# Antibody Fv variants against the PLEKHJ1 PH domain

The target was the PH domain of human pleckstrin homology domain-containing family J member 1 (PLEKHJ1). Its site combined a largely hydrophobic stretch of β-strands with lysines and arginines in the adjoining strands and loops.

Target sequence: PAEMAAELGMRGPKKGSVLKRRLVKLVVNFLFYFRTDEAEPVGALLLERCRVVREEPGTFSISFIEDPERKYHFECSSEEQCQEWMEALRRASY

Starting Fv: VH: EVQLVQSGAEVKKPGASVKVSCKASGYNFTKYGIHWVRQAPGQGLEWIGGIIPLVGTPFYRRKFQGRVTMTADTSTSTVYMELSSLRSEDTAVYYCARPPPGYFSGDEYWGQGTLVTVSS VL: DVQVTQSPSSLSASVGDRVTITCRSSQSLYEDSIDDSFSWYLHKPGKAPQLLIYEPSNRASGVPDRFSGSGSGTDFTLTISSLQPEDFATYYCQQHVDLYSTFGQGTKVEIK

Modelled complex:
Amino acid sequence: PAEMAAELGMRGPKKGSVLKRRLVKLVVNFLFYFRTDEAEPVGALLLERCRVVREEPGTFSISFIEDPERKYHFECSSEEQCQEWMEALRRASY
Amino acid sequence: EVQLVQSGAEVKKPGASVKVSCKASGYNFTKYGIHWVRQAPGQGLEWIGGIIPLVGTPFYRRKFQGRVTMTADTSTSTVYMELSSLRSEDTAVYYCARPPPGYFSGDEYWGQGTLVTVSS
Amino acid sequence: DVQVTQSPSSLSASVGDRVTITCRSSQSLYEDSIDDSFSWYLHKPGKAPQLLIYEPSNRASGVPDRFSGSGSGTDFTLTISSLQPEDFATYYCQQHVDLYSTFGQGTKVEIK
Repeated sequence: PAEMAAELGMRGPKKGSVLKRRLVKLVVNFLFYFRTDEAEPVGALLLERCRVVREEPGTFSISFIEDPERKYHFECSSEEQCQEWMEALRRASY
Repeated sequence: EVQLVQSGAEVKKPGASVKVSCKASGYNFTKYGIHWVRQAPGQGLEWIGGIIPLVGTPFYRRKFQGRVTMTADTSTSTVYMELSSLRSEDTAVYYCARPPPGYFSGDEYWGQGTLVTVSS
Repeated sequence: DVQVTQSPSSLSASVGDRVTITCRSSQSLYEDSIDDSFSWYLHKPGKAPQLLIYEPSNRASGVPDRFSGSGSGTDFTLTISSLQPEDFATYYCQQHVDLYSTFGQGTKVEIK
């Protein structure tokens, strides 16, 4: 069962990547993402040795200590949602 | 130390099924995914699919959809891969593998391999 | 499904040579993915594959610094800066697109 789930804007580390809408689910130390309206995950991040950072109001990033260029950005619908996600993700990465 | 230990070699007839096990130790089994890869004689490596034990829902390359089933048993830290309706071209060494810390891709730890031979 | 093509399929080289292997993927799946990456493996008969490079330039633990990976988009390269006798093996690239992956056909490196 998911510890948290929400539809967020998400983009990967490649230059020129754009935000895509994804249903994002946090389960223990996995962050799964789904295309909207699909039941099976299409991707996942393993939250190990990572850093969660506020980028702009309502947005945060996850990067990885041994590869800082591997950075994923997320856009929330509110500052409150952003804070809730950041706290949960930091806790999950321990 | 991280270890993946697989079940022993199998000989099967066409049309049968085979179930290969992969027992993990040395890490938190539920926090990582496991992938399966095979190599037929004279051929390259072929990715089959994987499973993330906490989700329990596997993900398969389309070629194998309908013939492969991957499951996990957290009480024994073991992943299983079952391949049905076997054909001679399924003869291969089958490997389980796990990614490095902090990544989901790039399999760093591998089982020793399990030879599955399909012959009449 | 993504197809991944390696070149060359085989090569012969001397100890000390610089060896370059390339990997090219089809472009059909990237437009709707969050994440993709390449990894490189060394594989010797009778042994499990050994991860060399992941995501796409990180060297795996214990891998000598003569191995390096580079590239972007659909074109990726493994370089062995000074070939050693133990580097005789078949090398594979692997592309991940989110949860799914595909291996290249392999490159056999033989020592003269």

All structures and effects on binding described here came from computation, and none was measured. Binder residues carry the prefix H: (heavy chain) or L: (light chain), and target residues have none. Numbering is sequential along each chain and follows no antibody scheme.

In the starting model, CDR-H2 lay against Phe30 and Phe32, CDR-H3 met Arg70, and CDR-L3 ran alongside Pro41 to Gly43. CDR-L1 placed aspartates beside Lys14, Arg22 and Arg35. Each mutant was built on, and compared with, the best design so far, termed the reference.

## 1. CDR-H3 and CDR-L3

The combination of H:P100K, H:P101N, H:F104S and L:L99D was predicted to be severely damaging. The mutant could not be placed reliably on the target. Previously, L:Leu99 had rested on Pro41, Val42 and Gly43, while the three heavy-chain residues made marginal contact at most. A charge against that nonpolar stretch, or a loop loosened by losing its prolines, may have been responsible.

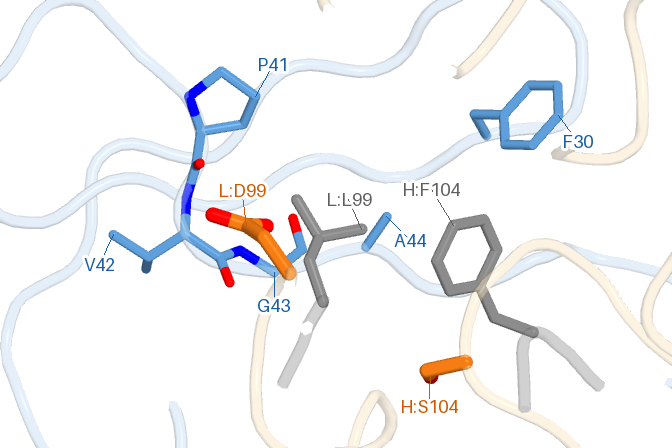
L:L99D and H:F104S overlaid on the reference pose near Phe30 and Pro41 to Ala44, with old side chains gray, new ones orange and target residues blue. Here and below, any dashes link polar atoms that lie close in one sampled model; a bond that most other predictions lack is treated as absent in the text.

## 2. Light positions 32 and 100

Together, L:D32T and L:Y100M were predicted to be highly damaging. In CDR-L1, L:Asp32 had formed salt bridges and backbone hydrogen bonds with Arg22 and Arg35, which the neutral threonine only grazed. L:Tyr100 had been peripheral, and methionine found no lasting contact. The lost charge pairing was the likelier cause, although it was not isolated.

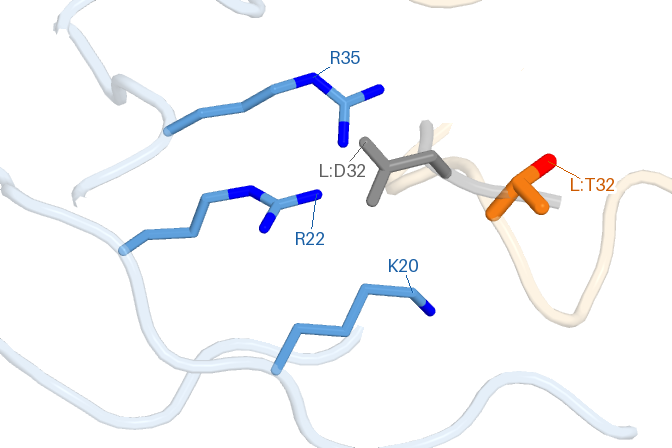
L:D32T beside Lys20, Arg22 and Arg35.

## 3. Light position 99

The single edit L:L99F was predicted to be strongly damaging. Phenylalanine reached Phe32 and Ala44 but lost leucine's main-chain hydrogen bond with Val42. Its neighbour L:Asp98 left Tyr33 for a salt bridge with Arg35. In this background, fitting the ring apparently disturbed the light chain more than the new contacts could repay.

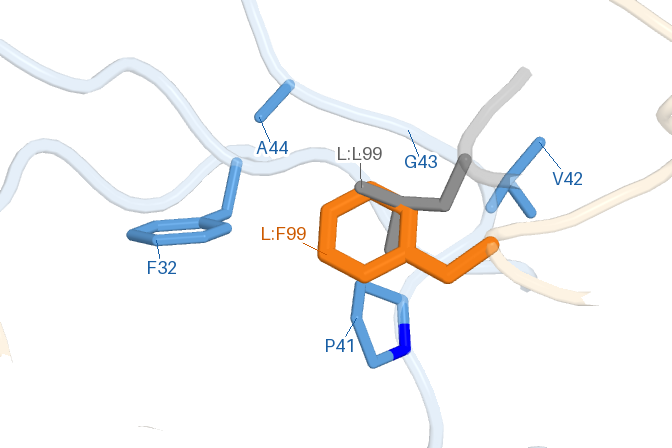
L:L99F with Phe32 and Pro41 to Ala44.

## 4. Heavy position 103

H:Y103R was predicted to be advantageous, and this mutant became the reference. Like tyrosine, the CDR-H3 arginine lay against Arg70, but it brought two positive charges together. Elsewhere, L:Tyr100 gained a hydrogen bond to the Pro41 backbone and H:Lys31 left Asn29. The local contacts did not explain the improvement.

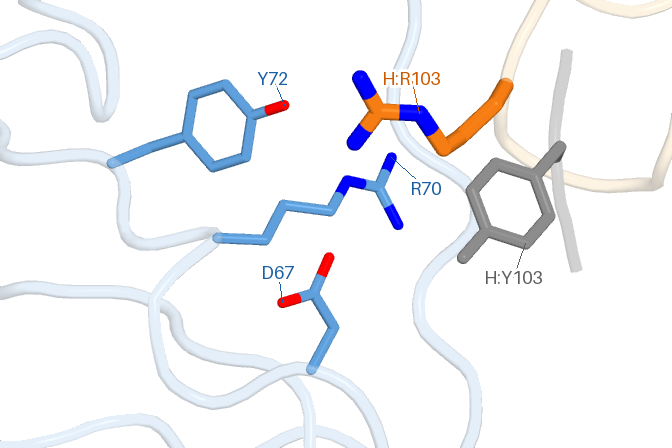
H:Y103R near Asp67, Arg70 and Tyr72, with the earlier binder overlaid on the new pose.

## 5. Light position 36

L:D36S was predicted to be tolerated, with no clear change, and was not retained. In this reference, L:Asp36 of CDR-L1 only brushed Lys14, and serine did the same. The carboxylate therefore seemed to contribute little.

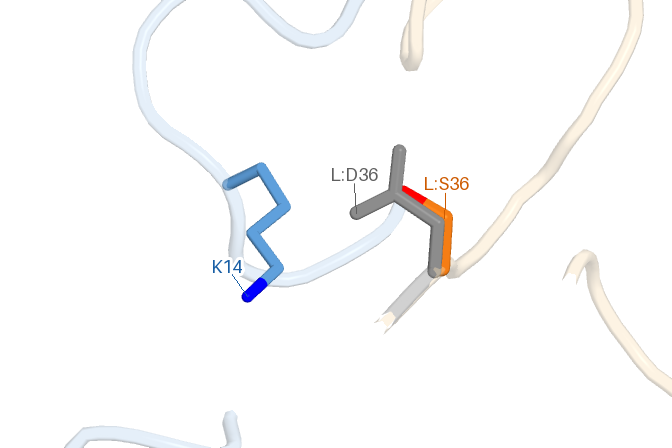
L:D36S beside Lys14.

## 6. Light position 99

The prediction for L:L99W was a strongly damaging effect. Tryptophan kept the Val42 main-chain bond and added contact with Phe32 and Ala44. However, L:Asp32 lost its backbone bond to Arg22, L:Asp35 left Pro13, and L:Tyr100 lost its bond to Pro41. As with phenylalanine, wider local packing appeared to come at the expense of other light-chain contacts.

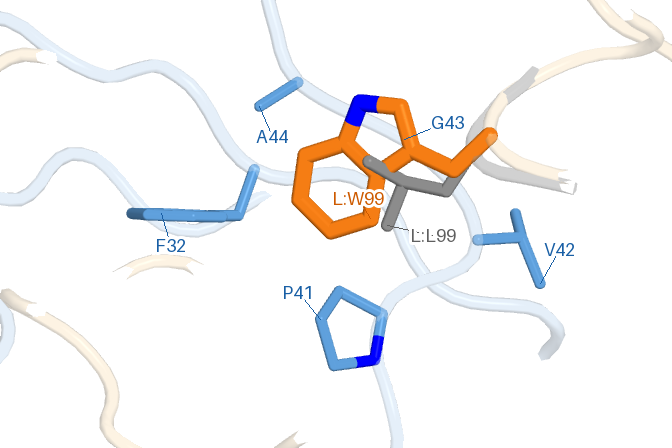
L:L99W with Phe32 and Pro41 to Ala44.

## 7. CDR-H3, CDR-L1 and CDR-L3

A mutant carrying H:P101N, H:F104S, L:Y30S and L:L99D was predicted to be severely damaging. No dependable binding orientation emerged. The edits replaced the side chains through which H:Phe104 touched Ala44, L:Tyr30 touched Lys14 and L:Leu99 covered Pro41 to Gly43. Three edits were shared with mutant 1, which cast suspicion on that polar set without singling out a member.

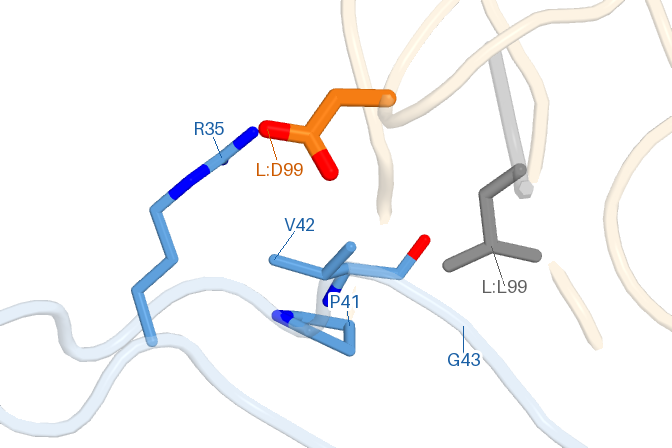
L:L99D overlaid on the reference pose near Arg35 and Pro41 to Gly43.

## 8. Heavy positions 101 and 102

The pair H:P101D and H:G102Q was predicted to be tolerated but neutral, so the reference stood. Glutamine preserved glycine's backbone bond to Arg70, touched Leu46 and bonded to the Glu48 backbone. Aspartate, replacing a proline that had skimmed Leu46, sat near the like-charged Glu66, and L:Tyr30 left Lys14. Gains and penalties may have cancelled.

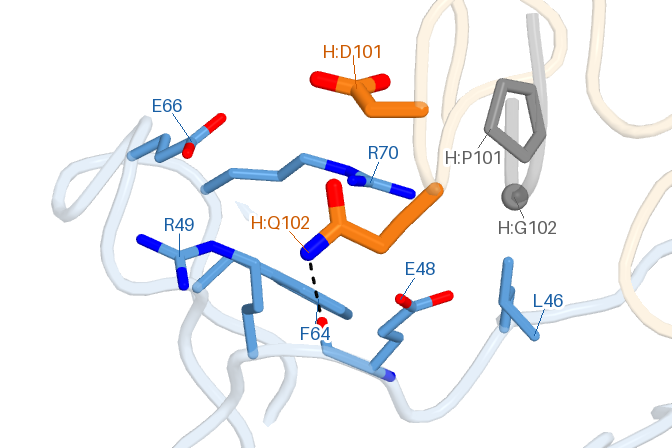
H:G102Q and H:P101D among Leu46, Glu48, Glu66 and Arg70.

## 9. Light positions 33 and 99

Combining L:S33W with L:L99Y was predicted to be highly damaging. In the reference, L:Ser33 made a backbone bond to Lys20 and L:Leu99 paired with Val42. The mutant's placement was too uncertain to assign contacts. Enlarging residues in two contact loops at once may have prevented a fit, but their shares could not be separated.

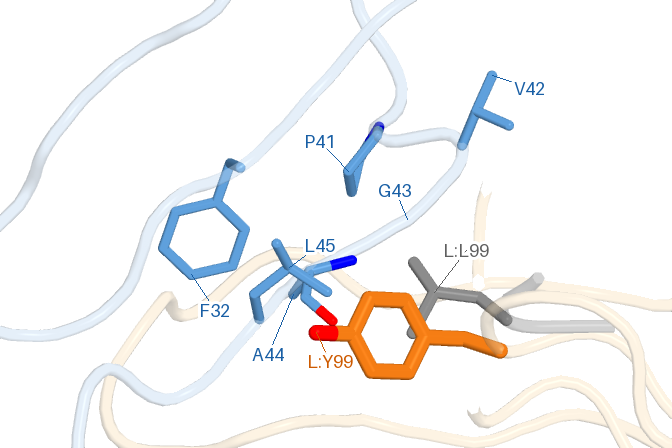
L:L99Y overlaid on the reference pose near Phe32 and Pro41 to Leu45.

## 10. The three heavy-chain CDRs

H:K31H, H:I52Y, H:V55T and H:R103K were jointly predicted to be strongly damaging. Histidine lost the salt bridge that H:Lys31 had made with Glu48. H:Tyr52 still met Phe30 and Phe32 and added Ala44, H:Thr55 kept Phe32 and added Val27, and H:Lys103 stayed against Arg70. The missing salt bridge and the more polar side chains on a hydrophobic patch were both plausible causes.

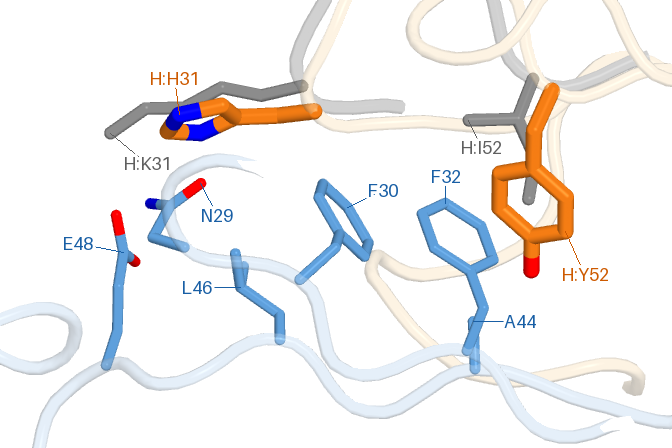
H:I52Y and H:K31H with Phe30, Phe32, Ala44 and Glu48.

## 11. Heavy position 104 and light position 99

H:F104L with L:L99S was predicted to be advantageous, and both edits entered the reference. Whereas H:Phe104 had packed only against Ala44, leucine contacted Phe30, Ala44, Leu45 and Leu46. L:Ser99 kept the Val42 main-chain bond and added a hydrogen bond to the Ala44 backbone. H:Phe59 now covered Pro41 and Gly43, which L:Leu99 had vacated. The two smaller side chains may have allowed a closer fit, although neither was tested alone.

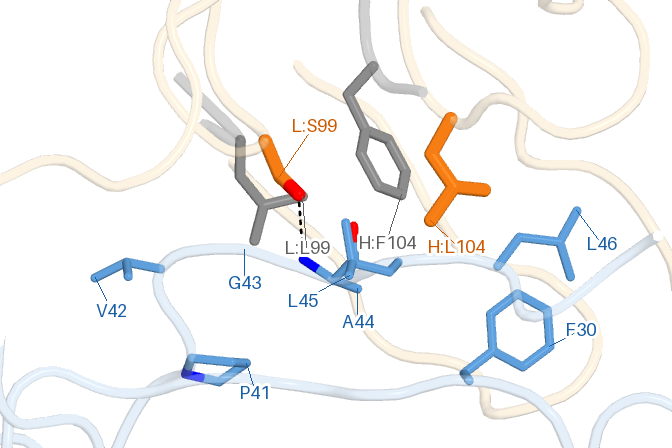
L:L99S and H:F104L with Phe30 and Pro41 to Leu46.

## 12. Heavy position 52 and light position 99

For H:I52V with L:S99G, the predicted effect was severely damaging. Valine still touched Phe30 and Phe32, and glycine kept the Val42 bond but had no hydroxyl to offer Ala44. H:Leu104 also lost Phe30 and Leu45. Trimming both side chains probably left the hydrophobic centre less well filled.

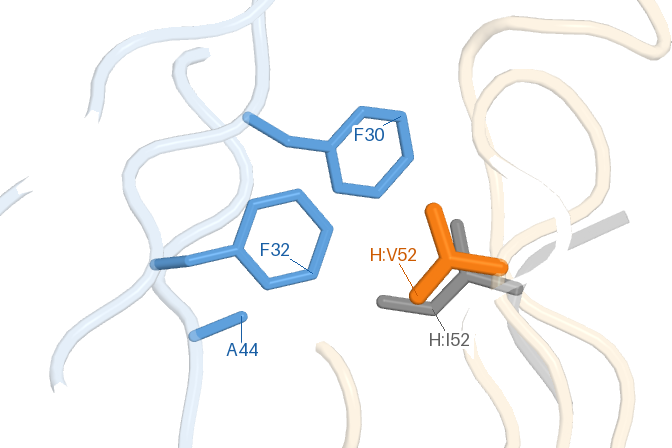
H:I52V beside Phe30, Phe32 and Ala44.

## 13. CDR-H3 and the three light-chain CDRs

The set H:R103Y, L:D36S, L:P56D and L:Y100F was predicted to be advantageous and was carried forward whole. In CDR-L2, L:Asp56 exchanged proline's contacts with Asp67 and Glu69 for a salt bridge to Lys14. That lysine also gained a backbone bond with L:Ser36 and a salt bridge with L:Asp35. L:Phe100 stayed on Val42. The restored H:Tyr103 lay against Arg70 without charge repulsion, but gave up the salt bridge that arginine had by then formed with Asp67. Better engagement of Lys14 was a reasonable explanation, though no single edit could be credited.

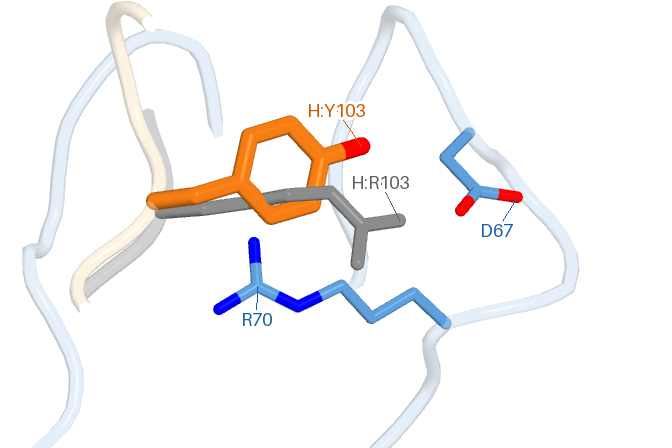
H:R103Y beside Asp67 and Arg70.

## 14. CDR1 and CDR2 of both chains

Introducing H:K31I, H:F59R, L:I34K and L:N58Y was predicted to be highly damaging. The complex could not be modelled with confidence. L:Ile34 had nestled among Met10, Lys20, Arg22, Tyr33 and Tyr72, and H:Phe59 had covered Phe32 and Pro41 to Gly43. Positive charges probably suited neither setting. The H:Lys31 salt bridge to Glu48 was also removed, whereas L:Asn58 had scarcely reached Asp67.

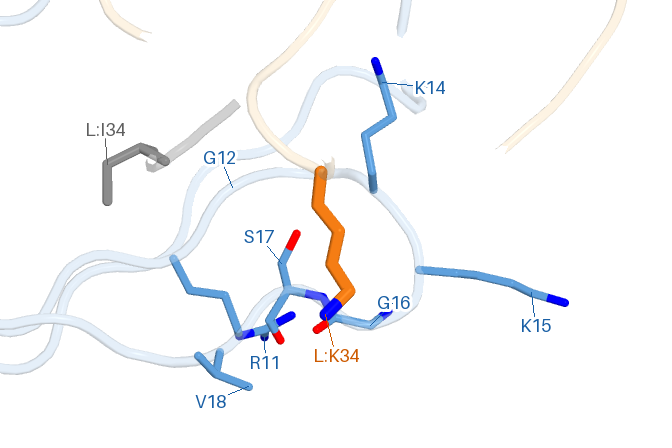
L:I34K overlaid on the reference pose near Arg11, Gly12 and Lys14 to Val18.

## 15. Light position 98

On its own, L:D98G was predicted to be strongly damaging. The CDR-L3 aspartate had lain against Tyr33 and hydrogen-bonded to it, whereas glycine merely skimmed Val42 and Gly43. The binder shifted, drawing H:Val55 off Val27 and H:Thr57 off Phe32 and Pro41. This suggested that L:Asp98 helped position both chains.

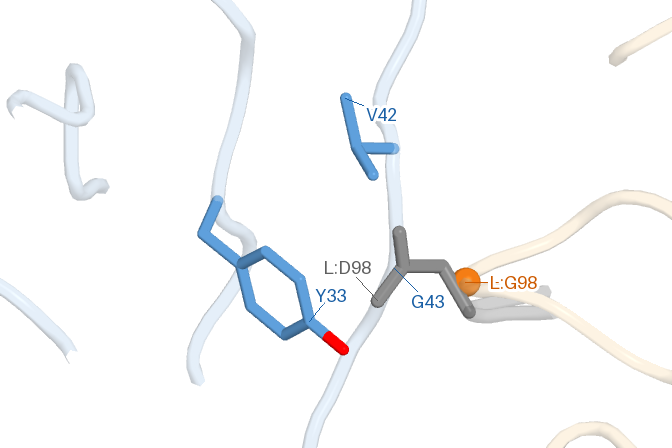
L:D98G with Tyr33, Val42 and Gly43.

## 16. Heavy position 103 and light position 32

H:Y103N together with L:D32W was predicted to be damaging. Asparagine moved from tyrosine's place on Arg70 to Leu45, Leu46 and Phe64, bonding to the Leu46 backbone, while H:Leu104 lost most of its packing. Tryptophan rested on Arg35 and kept the backbone bond to Arg22, but forfeited the salt bridges to both. Either loss could have outweighed the gains, which included a salt bridge from L:Asp35 to Arg70.

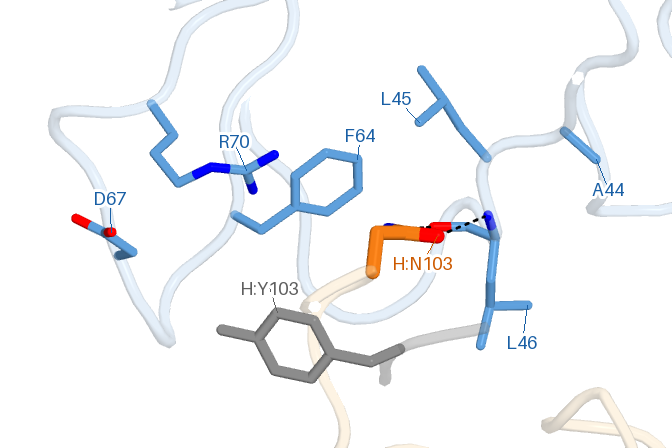
H:Y103N among Leu45, Leu46, Phe64 and Arg70.

## 17. Light position 33

L:S33N was predicted to be tolerated, making no appreciable difference, and serine was kept. Both residues bonded to Lys20 through the CDR-L1 backbone, an interaction that presumably depended little on which small polar side chain was present.

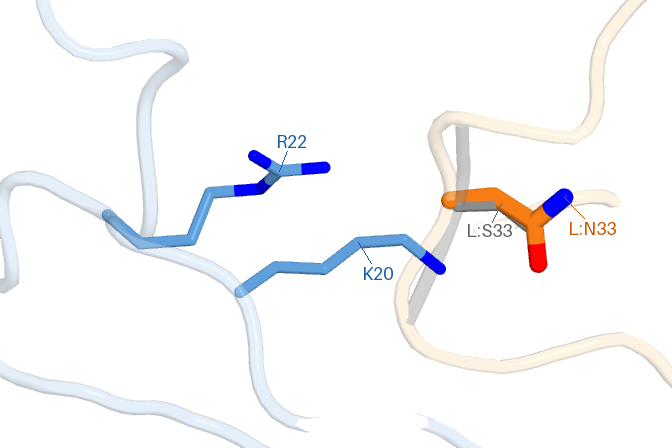
L:S33N beside Lys20 and Arg22.

## 18. Light position 99

The edit L:S99Y was predicted to be tolerated, with no net benefit, and was not adopted. Tyrosine kept the Val42 main-chain bond and lost the bond to Ala44, which thus appeared dispensable here. Aromatic residues at this position had been damaging in mutants 3 and 6, so bulk alone could not explain those results. Intervening edits such as H:F104L may have changed what the position could accommodate.

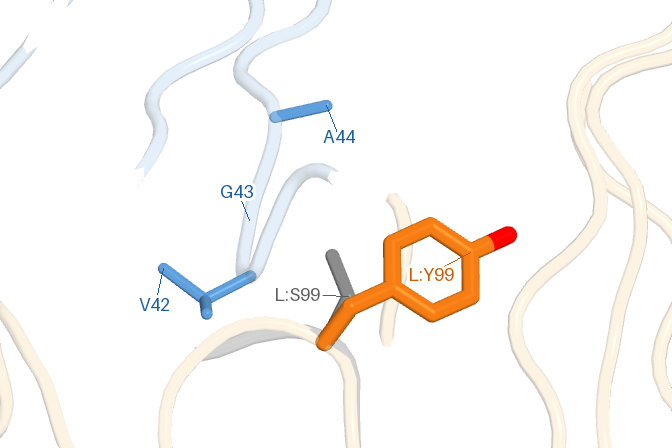
L:S99Y with Val42, Gly43 and Ala44.

## Final design and interface preferences

Mutant 13 was the best design overall, with predicted binding far better than that of the starting Fv. Its net edits were H:F104L, L:D36S, L:P56D, L:L99S and L:Y100F.

Final Fv: VH: EVQLVQSGAEVKKPGASVKVSCKASGYNFTKYGIHWVRQAPGQGLEWIGGIIPLVGTPFYRRKFQGRVTMTADTSTSTVYMELSSLRSEDTAVYYCARPPPGYLSGDEYWGQGTLVTVSS VL: DVQVTQSPSSLSASVGDRVTITCRSSQSLYEDSIDSSFSWYLHKPGKAPQLLIYEDSNRASGVPDRFSGSGSGTDFTLTISSLQPEDFATYYCQQHVDSFSTFGQGTKVEIK

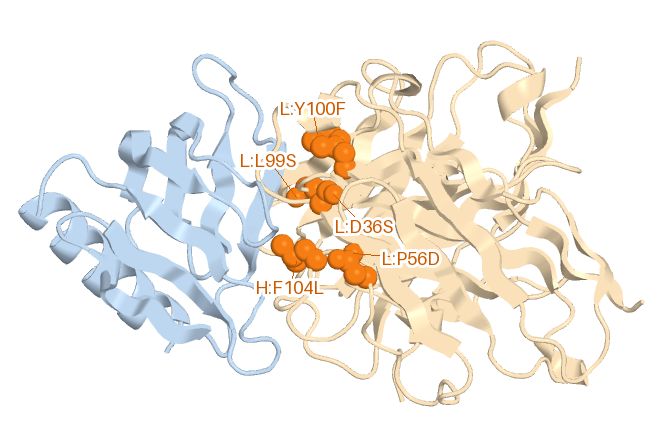
The whole final complex, with the target pale blue, the binder pale orange and side chains that differ from the start as orange spheres.

The predictions favored closely fitting nonpolar side chains over the target's strands: H:Ile52 on Phe30 and Phe32, H:Phe59 on Pro41 to Gly43, and H:Leu104 on Phe30 and Ala44 to Leu46. Around the hydrophobic L:Ile34, they favored acidic partners for the basic residues, with L:Asp32 facing Arg22 and Arg35, and L:Asp35 and L:Asp56 facing Lys14. H:Lys31 supplied the opposite pairing at Glu48. Most of these preferences were inferred from contacts and combined edits, whereas a single edit supported keeping L:Asp98 against Tyr33.

At light position 99, the favored designs kept the main-chain bond to Val42, and the best paired serine there with H:Leu104. Light positions 33 and 36 accepted other small polar residues. The predictions argued against placing charges on the nonpolar patches, removing the acid beside Arg22 and Arg35, introducing glycine into CDR-L3, and adding bulk that gained local contacts while displacing those of neighbouring residues.